Engineer: The target is a bacteriophage protein from an unclassified Burkholderia: MWIDGIFSHYKFIDRIDSIRHRYGELSITHILEKIMSRIIWGSVNANGSINSGSKDFRVERTDTGKYVITFNTQFSVTPAVVATQNNFGDSGQSNMDGVSAPFVNAGYCQINTGDNSNKFQDRSFGFIAIGS

The starting minibinder is: SESYPVLKRRMRRLLRQGFSALDRLDAVDARAAKGPTPEQRAEQQRILAEIRRLLVKYVITLRKMQRALAQQ

Backbone model:
Amino acid sequence: MWIDGIFSHYKFIDRIDSIRHRYGELSITHILEKIMSRIIWGSVNANGSINSGSKDFRVERTDTGKYVITFNTQFSVTPAVVATQNNFGDSGQSNMDGVSAPFVNAGYCQINTGDNSNKFQDRSFGFIAIGS
Amino acid sequence: SESYPVLKRRMRRLLRQGFSALDRLDAVDARAAKGPTPEQRAEQQRILAEIRRLLVKYVITLRKMQRALAQQ
Repeated sequence: MWIDGIFSHYKFIDRIDSIRHRYGELSITHILEKIMSRIIWGSVNANGSINSGSKDFRVERTDTGKYVITFNTQFSVTPAVVATQNNFGDSGQSNMDGVSAPFVNAGYCQINTGDNSNKFQDRSFGFIAIGS
Repeated sequence: SESYPVLKRRMRRLLRQGFSALDRLDAVDARAAKGPTPEQRAEQQRILAEIRRLLVKYVITLRKMQRALAQQ
């Protein structure tokens, strides 16, 4: 399920980047450099382990439903971050479970996960961070 | 402001359109492997322009989605 969301973004960006090699700097390359210069993405299990991703970040589960994602090379400015719960059969999962990114800066972000009663709960999630 | 479900549906449409354009570009490139004719070059340029427009809409929509999530 989550793969259809964030992974589709990654695949799209990768295919757009491949055009650079075929058509050079004068075609699509300047748009890519102006709009998006770097993407970090991943799928994270409820225990904080990395399921898949761009392999340029680390994850630490710091508390129940709280995950710090550290970027191996920080962005030059605060990135934009989007996240969603994946519901990979996590214990206690619900269609109403929530996810937020309360702290975002150039070097890291925090993702909070919870249940439908506003309680922190360990949940798998996907994220994408875009910046320069 | 637009709701997150509306923006998510728009993003899905943009991605489908983007992959379709990329697939069409690959098909023209394959047919033009020995060098594009003037007609094939014109088709390549039309598809590239389409991809450019989709990228702009993609970035705008992504930023709107981020704002919608931040307001929860």

Analyst: All structures and outcomes here are predictions from a structural model, plausible but unverified by measurement.

Engineer: The first variant is Tyr58Met, in the binder's second helix. Tyr58 hydrogen-bonds to target His9 and rests against His9 and Phe12. How does it fare?

Analyst: It comes out behind in the prediction, with no reliable placement on the target. Methionine lacks both ring and hydroxyl, and either may matter. The starting design remains the template.

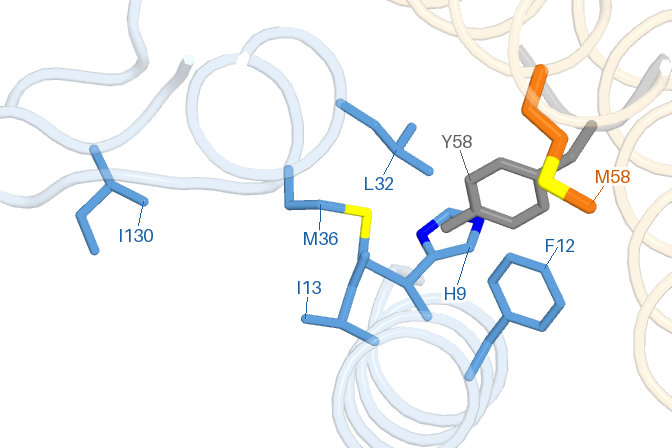
Tyr58Met near target His9, Phe12 and Ile13, with the old side chain gray, the new one orange and target residues blue. Here and below, any dashes link polar atoms that lie close in one sampled model; only those that persist from model to model count as bonds in the text.

Engineer: What about Leu22Ser + Leu55His? Leu22, in the first helix, touches target Phe12, Arg15, Ile16 and Ile19; Leu55, in the second, touches Phe12 and Ile16.

Analyst: This is a poorer predicted binder, again without a trustworthy pose. Both mutations put polar groups against a largely greasy surface, though their effects can't be separated.

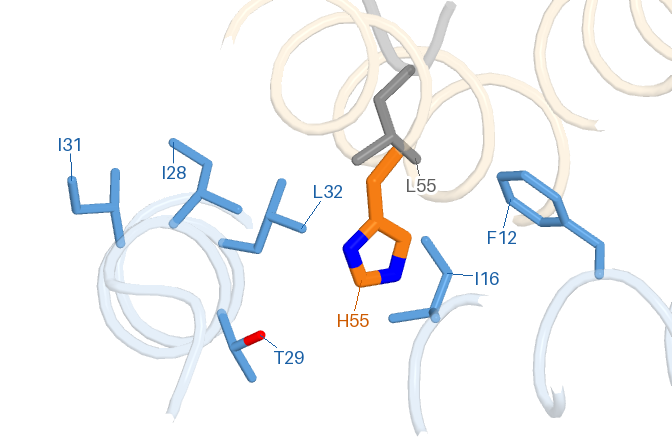
Leu55His near target Phe12, Ile16, Ile31 and Leu32.

Engineer: And Arg52Ile? That second-helix arginine lies against target Ile31.

Analyst: It comes out ahead in the prediction and becomes the template. Ile52 reaches target Ile28, Ile31 and Leu32, a nonpolar patch that probably suits it better than a charged side chain. Binder Arg41 also gains a salt bridge to target Glu25, while binder Gln44 loses its hydrogen bond to target Tyr23.

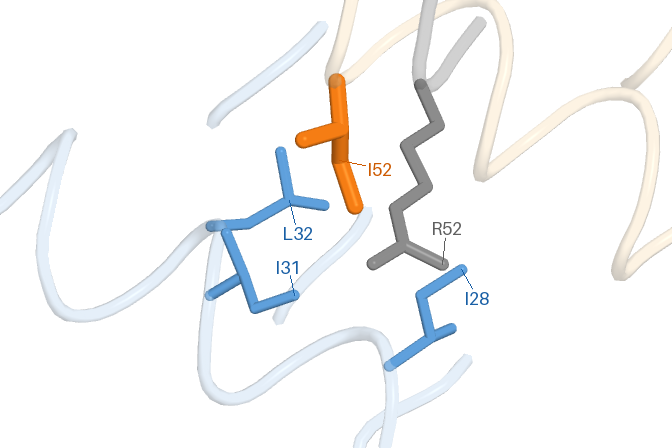
Arg52Ile beside target Ile28, Ile31 and Leu32.

Engineer: Next is Phe19Asn + Asp26Ser, in the first helix. Phe19 contacts target Lys11, Phe12 and Arg15; Asp26 forms salt bridges with target Arg15 and Arg22.

Analyst: The pair makes a better predicted binder, so both carry forward. Asn19 hydrogen-bonds to target Arg15, which Ser26 only grazes. A polar partner may suit that arginine, but neither mutation can be credited alone.

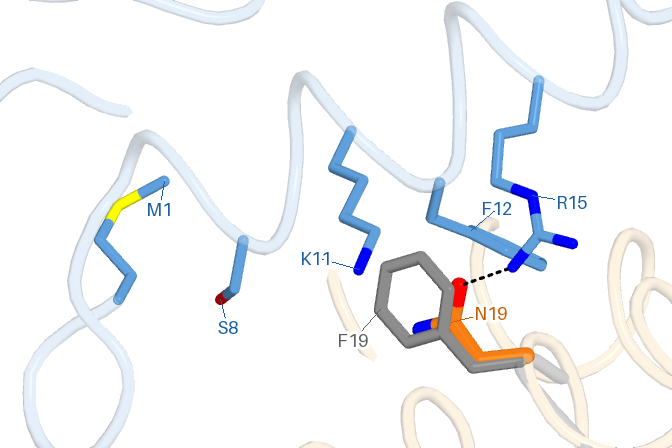
Phe19Asn near target Lys11, Phe12 and Arg15.

Engineer: What does Asp29Phe do? In this template, the first helix's Asp29 just brushes target Arg22 and Tyr23.

Analyst: It falls far behind in the prediction. Phe29 lies against target Tyr23, but losing a negative charge near that arginine may cost more than the ring adds.

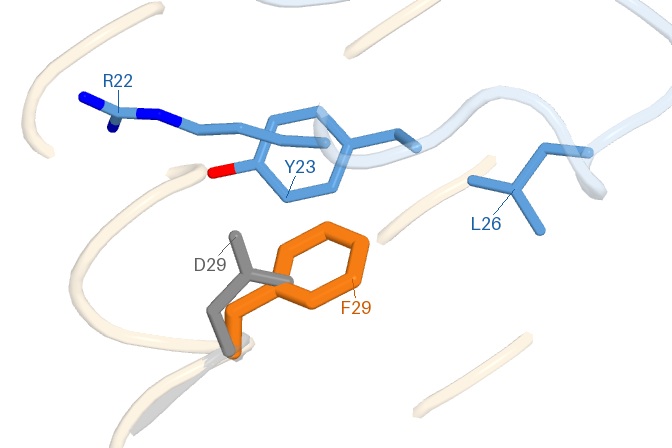
Asp29Phe near target Arg22, Tyr23 and Leu26.

Engineer: How about Leu48Tyr + Ile52Thr, in the second helix? Leu48 touches target Tyr23 and Ile28; Ile52 covers target Ile28, Ile31 and Leu32.

Analyst: That is a much poorer predicted binder. Tyr48 spreads across target Ile19, Tyr23, Leu26, Ile28 and Leu32, while Thr52 keeps only Ile28. Crowding by the ring, lost nonpolar coverage, or both could be responsible.

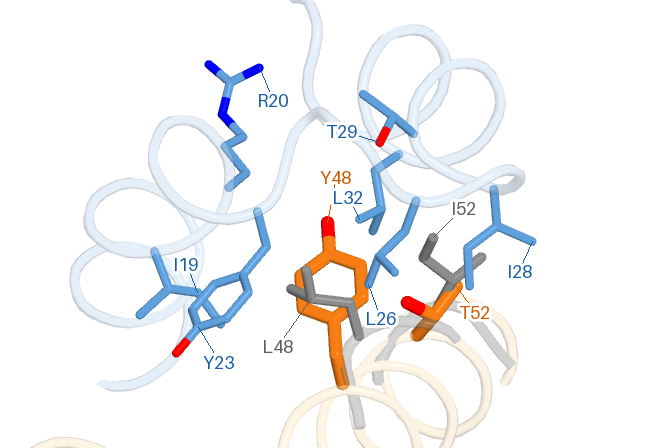
Leu48Tyr + Ile52Thr near target Ile19, Tyr23, Ile28 and Leu32.

Engineer: Then Leu22Asp, replacing the leucine that meets target Phe12, Arg15, Ile16 and Ile19?

Analyst: The prediction puts it far behind, with no dependable pose. Even with target Arg15 nearby, burying a charge among hydrophobic side chains is probably costly.

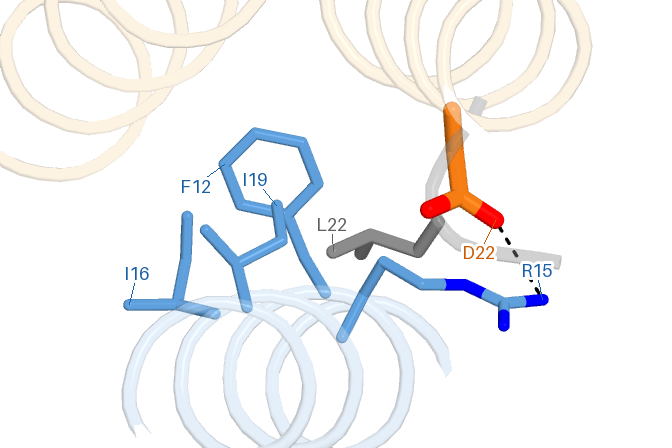
Leu22Asp near target Phe12, Arg15, Ile16 and Ile19.

Engineer: And Leu22Met, replacing the same leucine on the same patch?

Analyst: It comes out level in the prediction, so leucine stays. Met22 keeps all four target neighbors, suggesting that another nonpolar side chain can do the job.

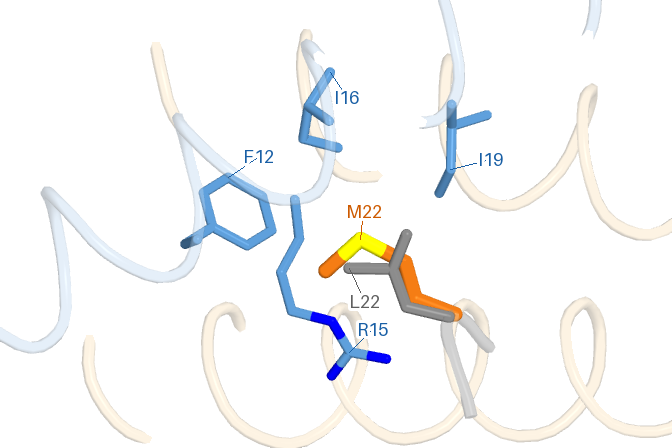
Leu22Met beside target Phe12, Arg15, Ile16 and Ile19.

Engineer: What about Ala49Met? This second-helix alanine hardly reaches target Ile28.

Analyst: The variant is a poorer predicted binder. Met49 does settle against target Ile28, while binder Gln66 trades its contact with target Val82 for a hydrogen bond to the Val81 backbone. These contacts don't clearly explain the decline.

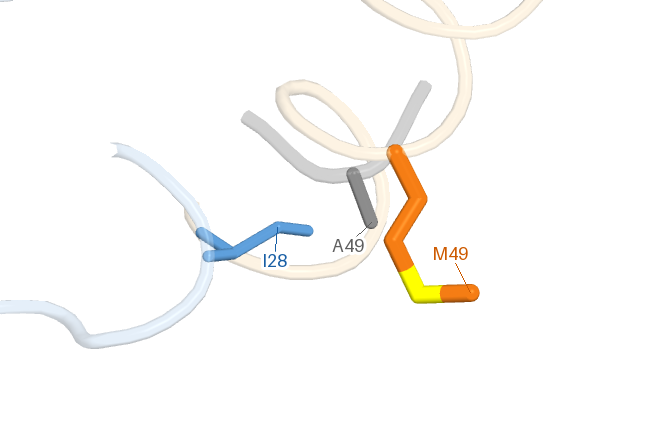
Ala49Met beside target Ile28.

Engineer: And Ile52Met, where isoleucine sits on target Ile28, Ile31 and Leu32?

Analyst: It ends up behind in the prediction. Met52 touches the same residues, but contacts shift elsewhere: binder Val59 loses target Ile130, and binder Leu62 loses target Ile128. The stiffer, branched isoleucine may seat the helix better.

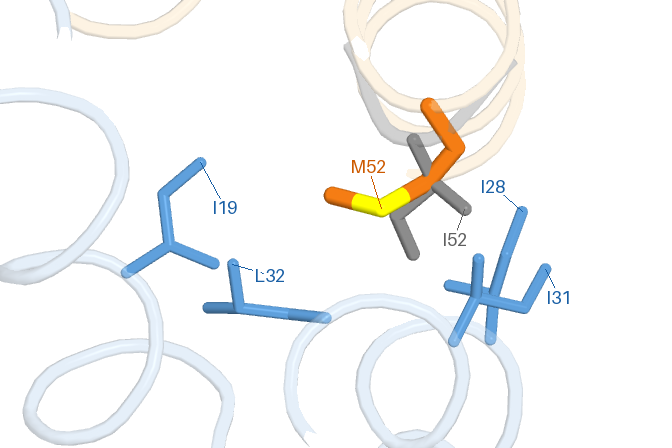
Ile52Met near target Ile28, Ile31 and Leu32.

Engineer: Next, Leu25Ile in the first helix. Leu25 contacts target Ile19 and Tyr23.

Analyst: This one comes out ahead in the prediction and is the new template. Ile25 keeps only target Tyr23, and farther away binder Lys8 gains a salt bridge to target Asp4. A subtle repositioning may help, but the local contacts don't explain the gain.

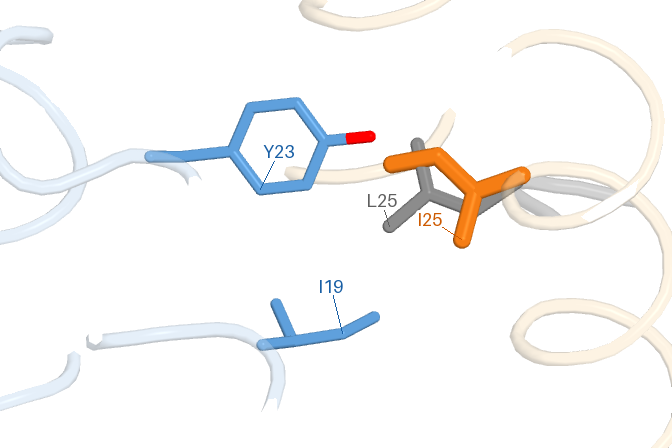
Leu25Ile near target Ile19 and Tyr23.

Engineer: What of Pro38Ala + Leu48Ile, in the second helix? Pro38 has no stable target contact, and Leu48 touches target Tyr23 and Ile28.

Analyst: It is about as good a predicted binder as the template, which stays. Ala38 remains off the interface, and Ile48 adds target Ile19 to those neighbors. A similarly sized nonpolar residue seems acceptable there.

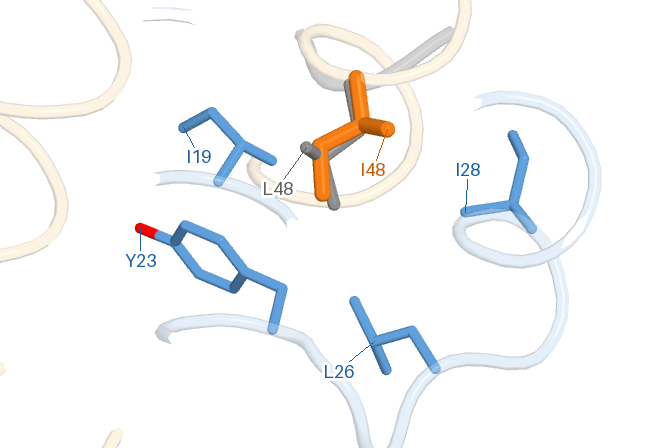
Leu48Ile near target Ile19, Tyr23 and Ile28.

Engineer: And Ala70Leu, near the end of the second helix? Ala70 grazes target Met1.

Analyst: The prediction places it behind. Leu70 merely brushes target Ala101, so it probably adds greasy surface without burying it.

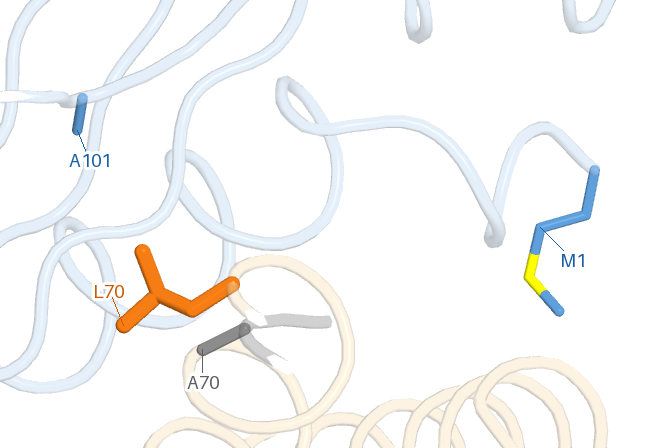
Ala70Leu near target Met1 and Ala101.

Engineer: How does Ile25Val + Leu62Met fare? Ile25 touches target Tyr23; Leu62, in the second helix, rests on target strand residues Val82, Ile128 and Ile130.

Analyst: It is a far poorer predicted binder. Both new residues keep the same partners, so the contacts leave the drop unexplained. Exact shape may matter at either position.

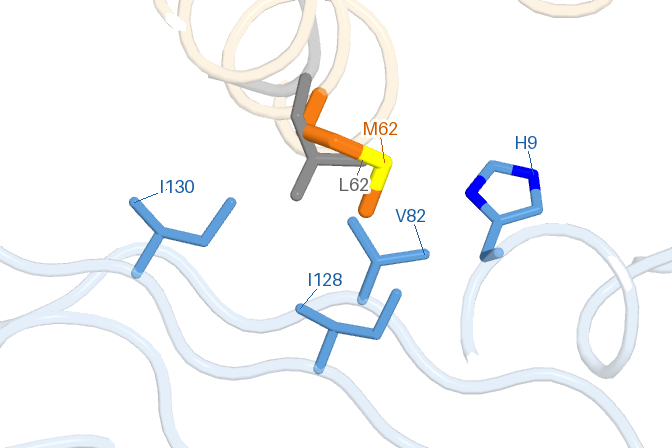
Leu62Met near target Val82, Ile128 and Ile130.

Engineer: What about Leu22Thr + Gln44Arg? Leu22 contacts target Phe12, Arg15, Ile16 and Ile19, and the second helix's Gln44 leans on target Tyr23.

Analyst: Together they come out far behind in the prediction. Arg44 keeps target Tyr23. Thr22 loses target Phe12 and Ile16 and hydrogen-bonds to Arg15, while binder Asn19 loses its own bond to that arginine. Polarity at 22 may disturb the site, though Arg44 could contribute.

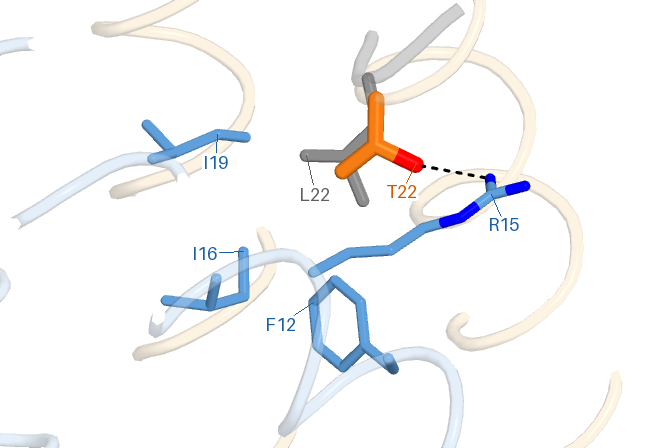
Leu22Thr near target Phe12, Arg15, Ile16 and Ile19.

Engineer: And Leu22Val, with that leucine still against those four target residues?

Analyst: The prediction is essentially unchanged, and leucine is retained. Val22 touches only target Arg15 and Ile19, but binder Leu55 picks up target Phe12, perhaps compensating. Valine is about threonine's size, which suggests that nonpolar character matters more here than bulk.

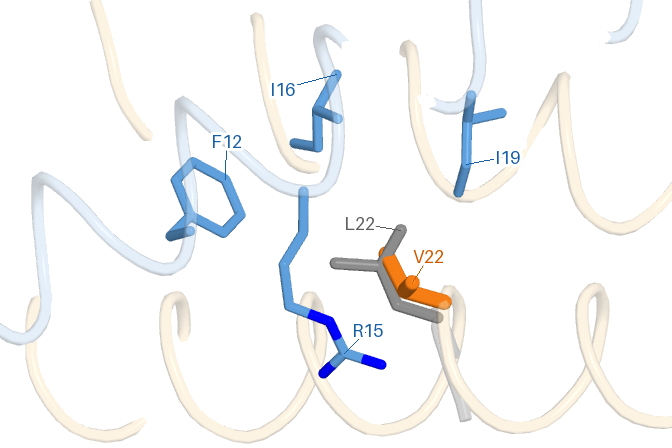
Leu22Val near target Phe12, Arg15, Ile16 and Ile19.

Engineer: Next is Met11Gln + Gln45Lys. Met11, in the first helix, lies against target His9; Gln45, in the second, skims target Leu26 and Ile28.

Analyst: This makes a much poorer predicted binder. Neither new residue holds a lasting contact, and the binder shifts, losing the salt bridge between its Lys8 and target Asp4. Met11 may help anchor that end, but its role isn't isolated.

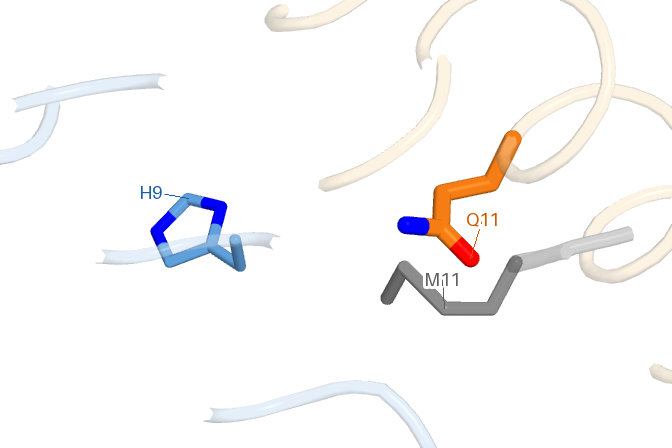
Met11Gln near target His9.

Engineer: And Pro38Ala alone, replacing the proline with no stable target contact?

Analyst: It finishes even with the template in the prediction and isn't kept. Ala38 makes no lasting contact either, which probably explains the indifference.

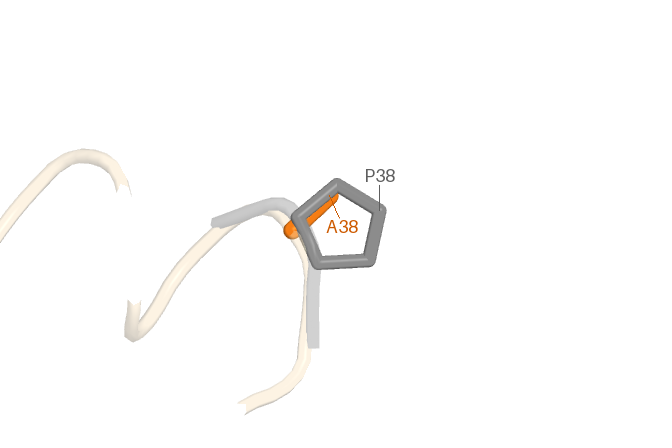
Pro38Ala, with no target residue close enough to draw.

Engineer: Which design is best overall?

Analyst: The template carrying Phe19Asn + Leu25Ile + Asp26Ser + Arg52Ile. It is a far better predicted binder than the start, with a confidently modelled interface: SESYPVLKRRMRRLLRQGNSALDRISAVDARAAKGPTPEQRAEQQRILAEIIRLLVKYVITLRKMQRALAQQ

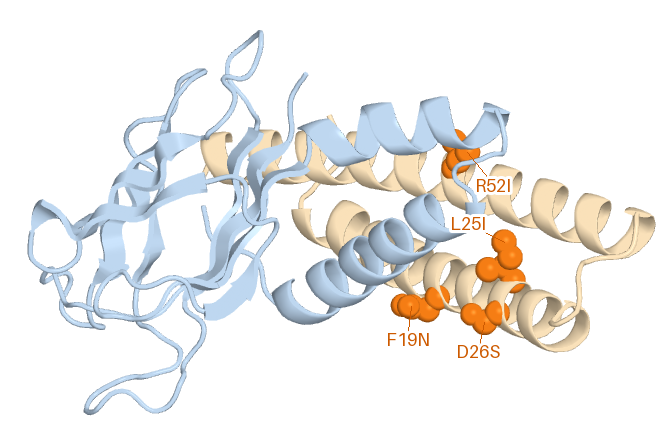
The final complex, with the target pale blue, the binder pale orange and side chains that differ from the start as orange spheres.

Engineer: So what does this target want from a binder?

Analyst: The predictions favor a nonpolar core across its helices. Binder position 22, facing target Phe12, Ile16 and Ile19, takes leucine, methionine or valine. Position 52 prefers isoleucine against target Ile28, Ile31 and Leu32, and position 25 prefers isoleucine to leucine beside target Tyr23. Position 48 accepts leucine or isoleucine. Binder Leu55 and Leu62 extend that core, the latter onto the target's strands, while binder Tyr58 offers target His9 a ring and a hydrogen bond.

Around the core, the favored design supplies polar partners: binder Asn19 and Asp23 for target Arg15, binder Asp29 for target Arg22 and Tyr23, and binder Lys8 for target Asp4. The predictions argue against polar or charged residues at 22, methionine at 52 or 58, phenylalanine at 29, and extra greasy bulk at the peripheral positions 49 and 70.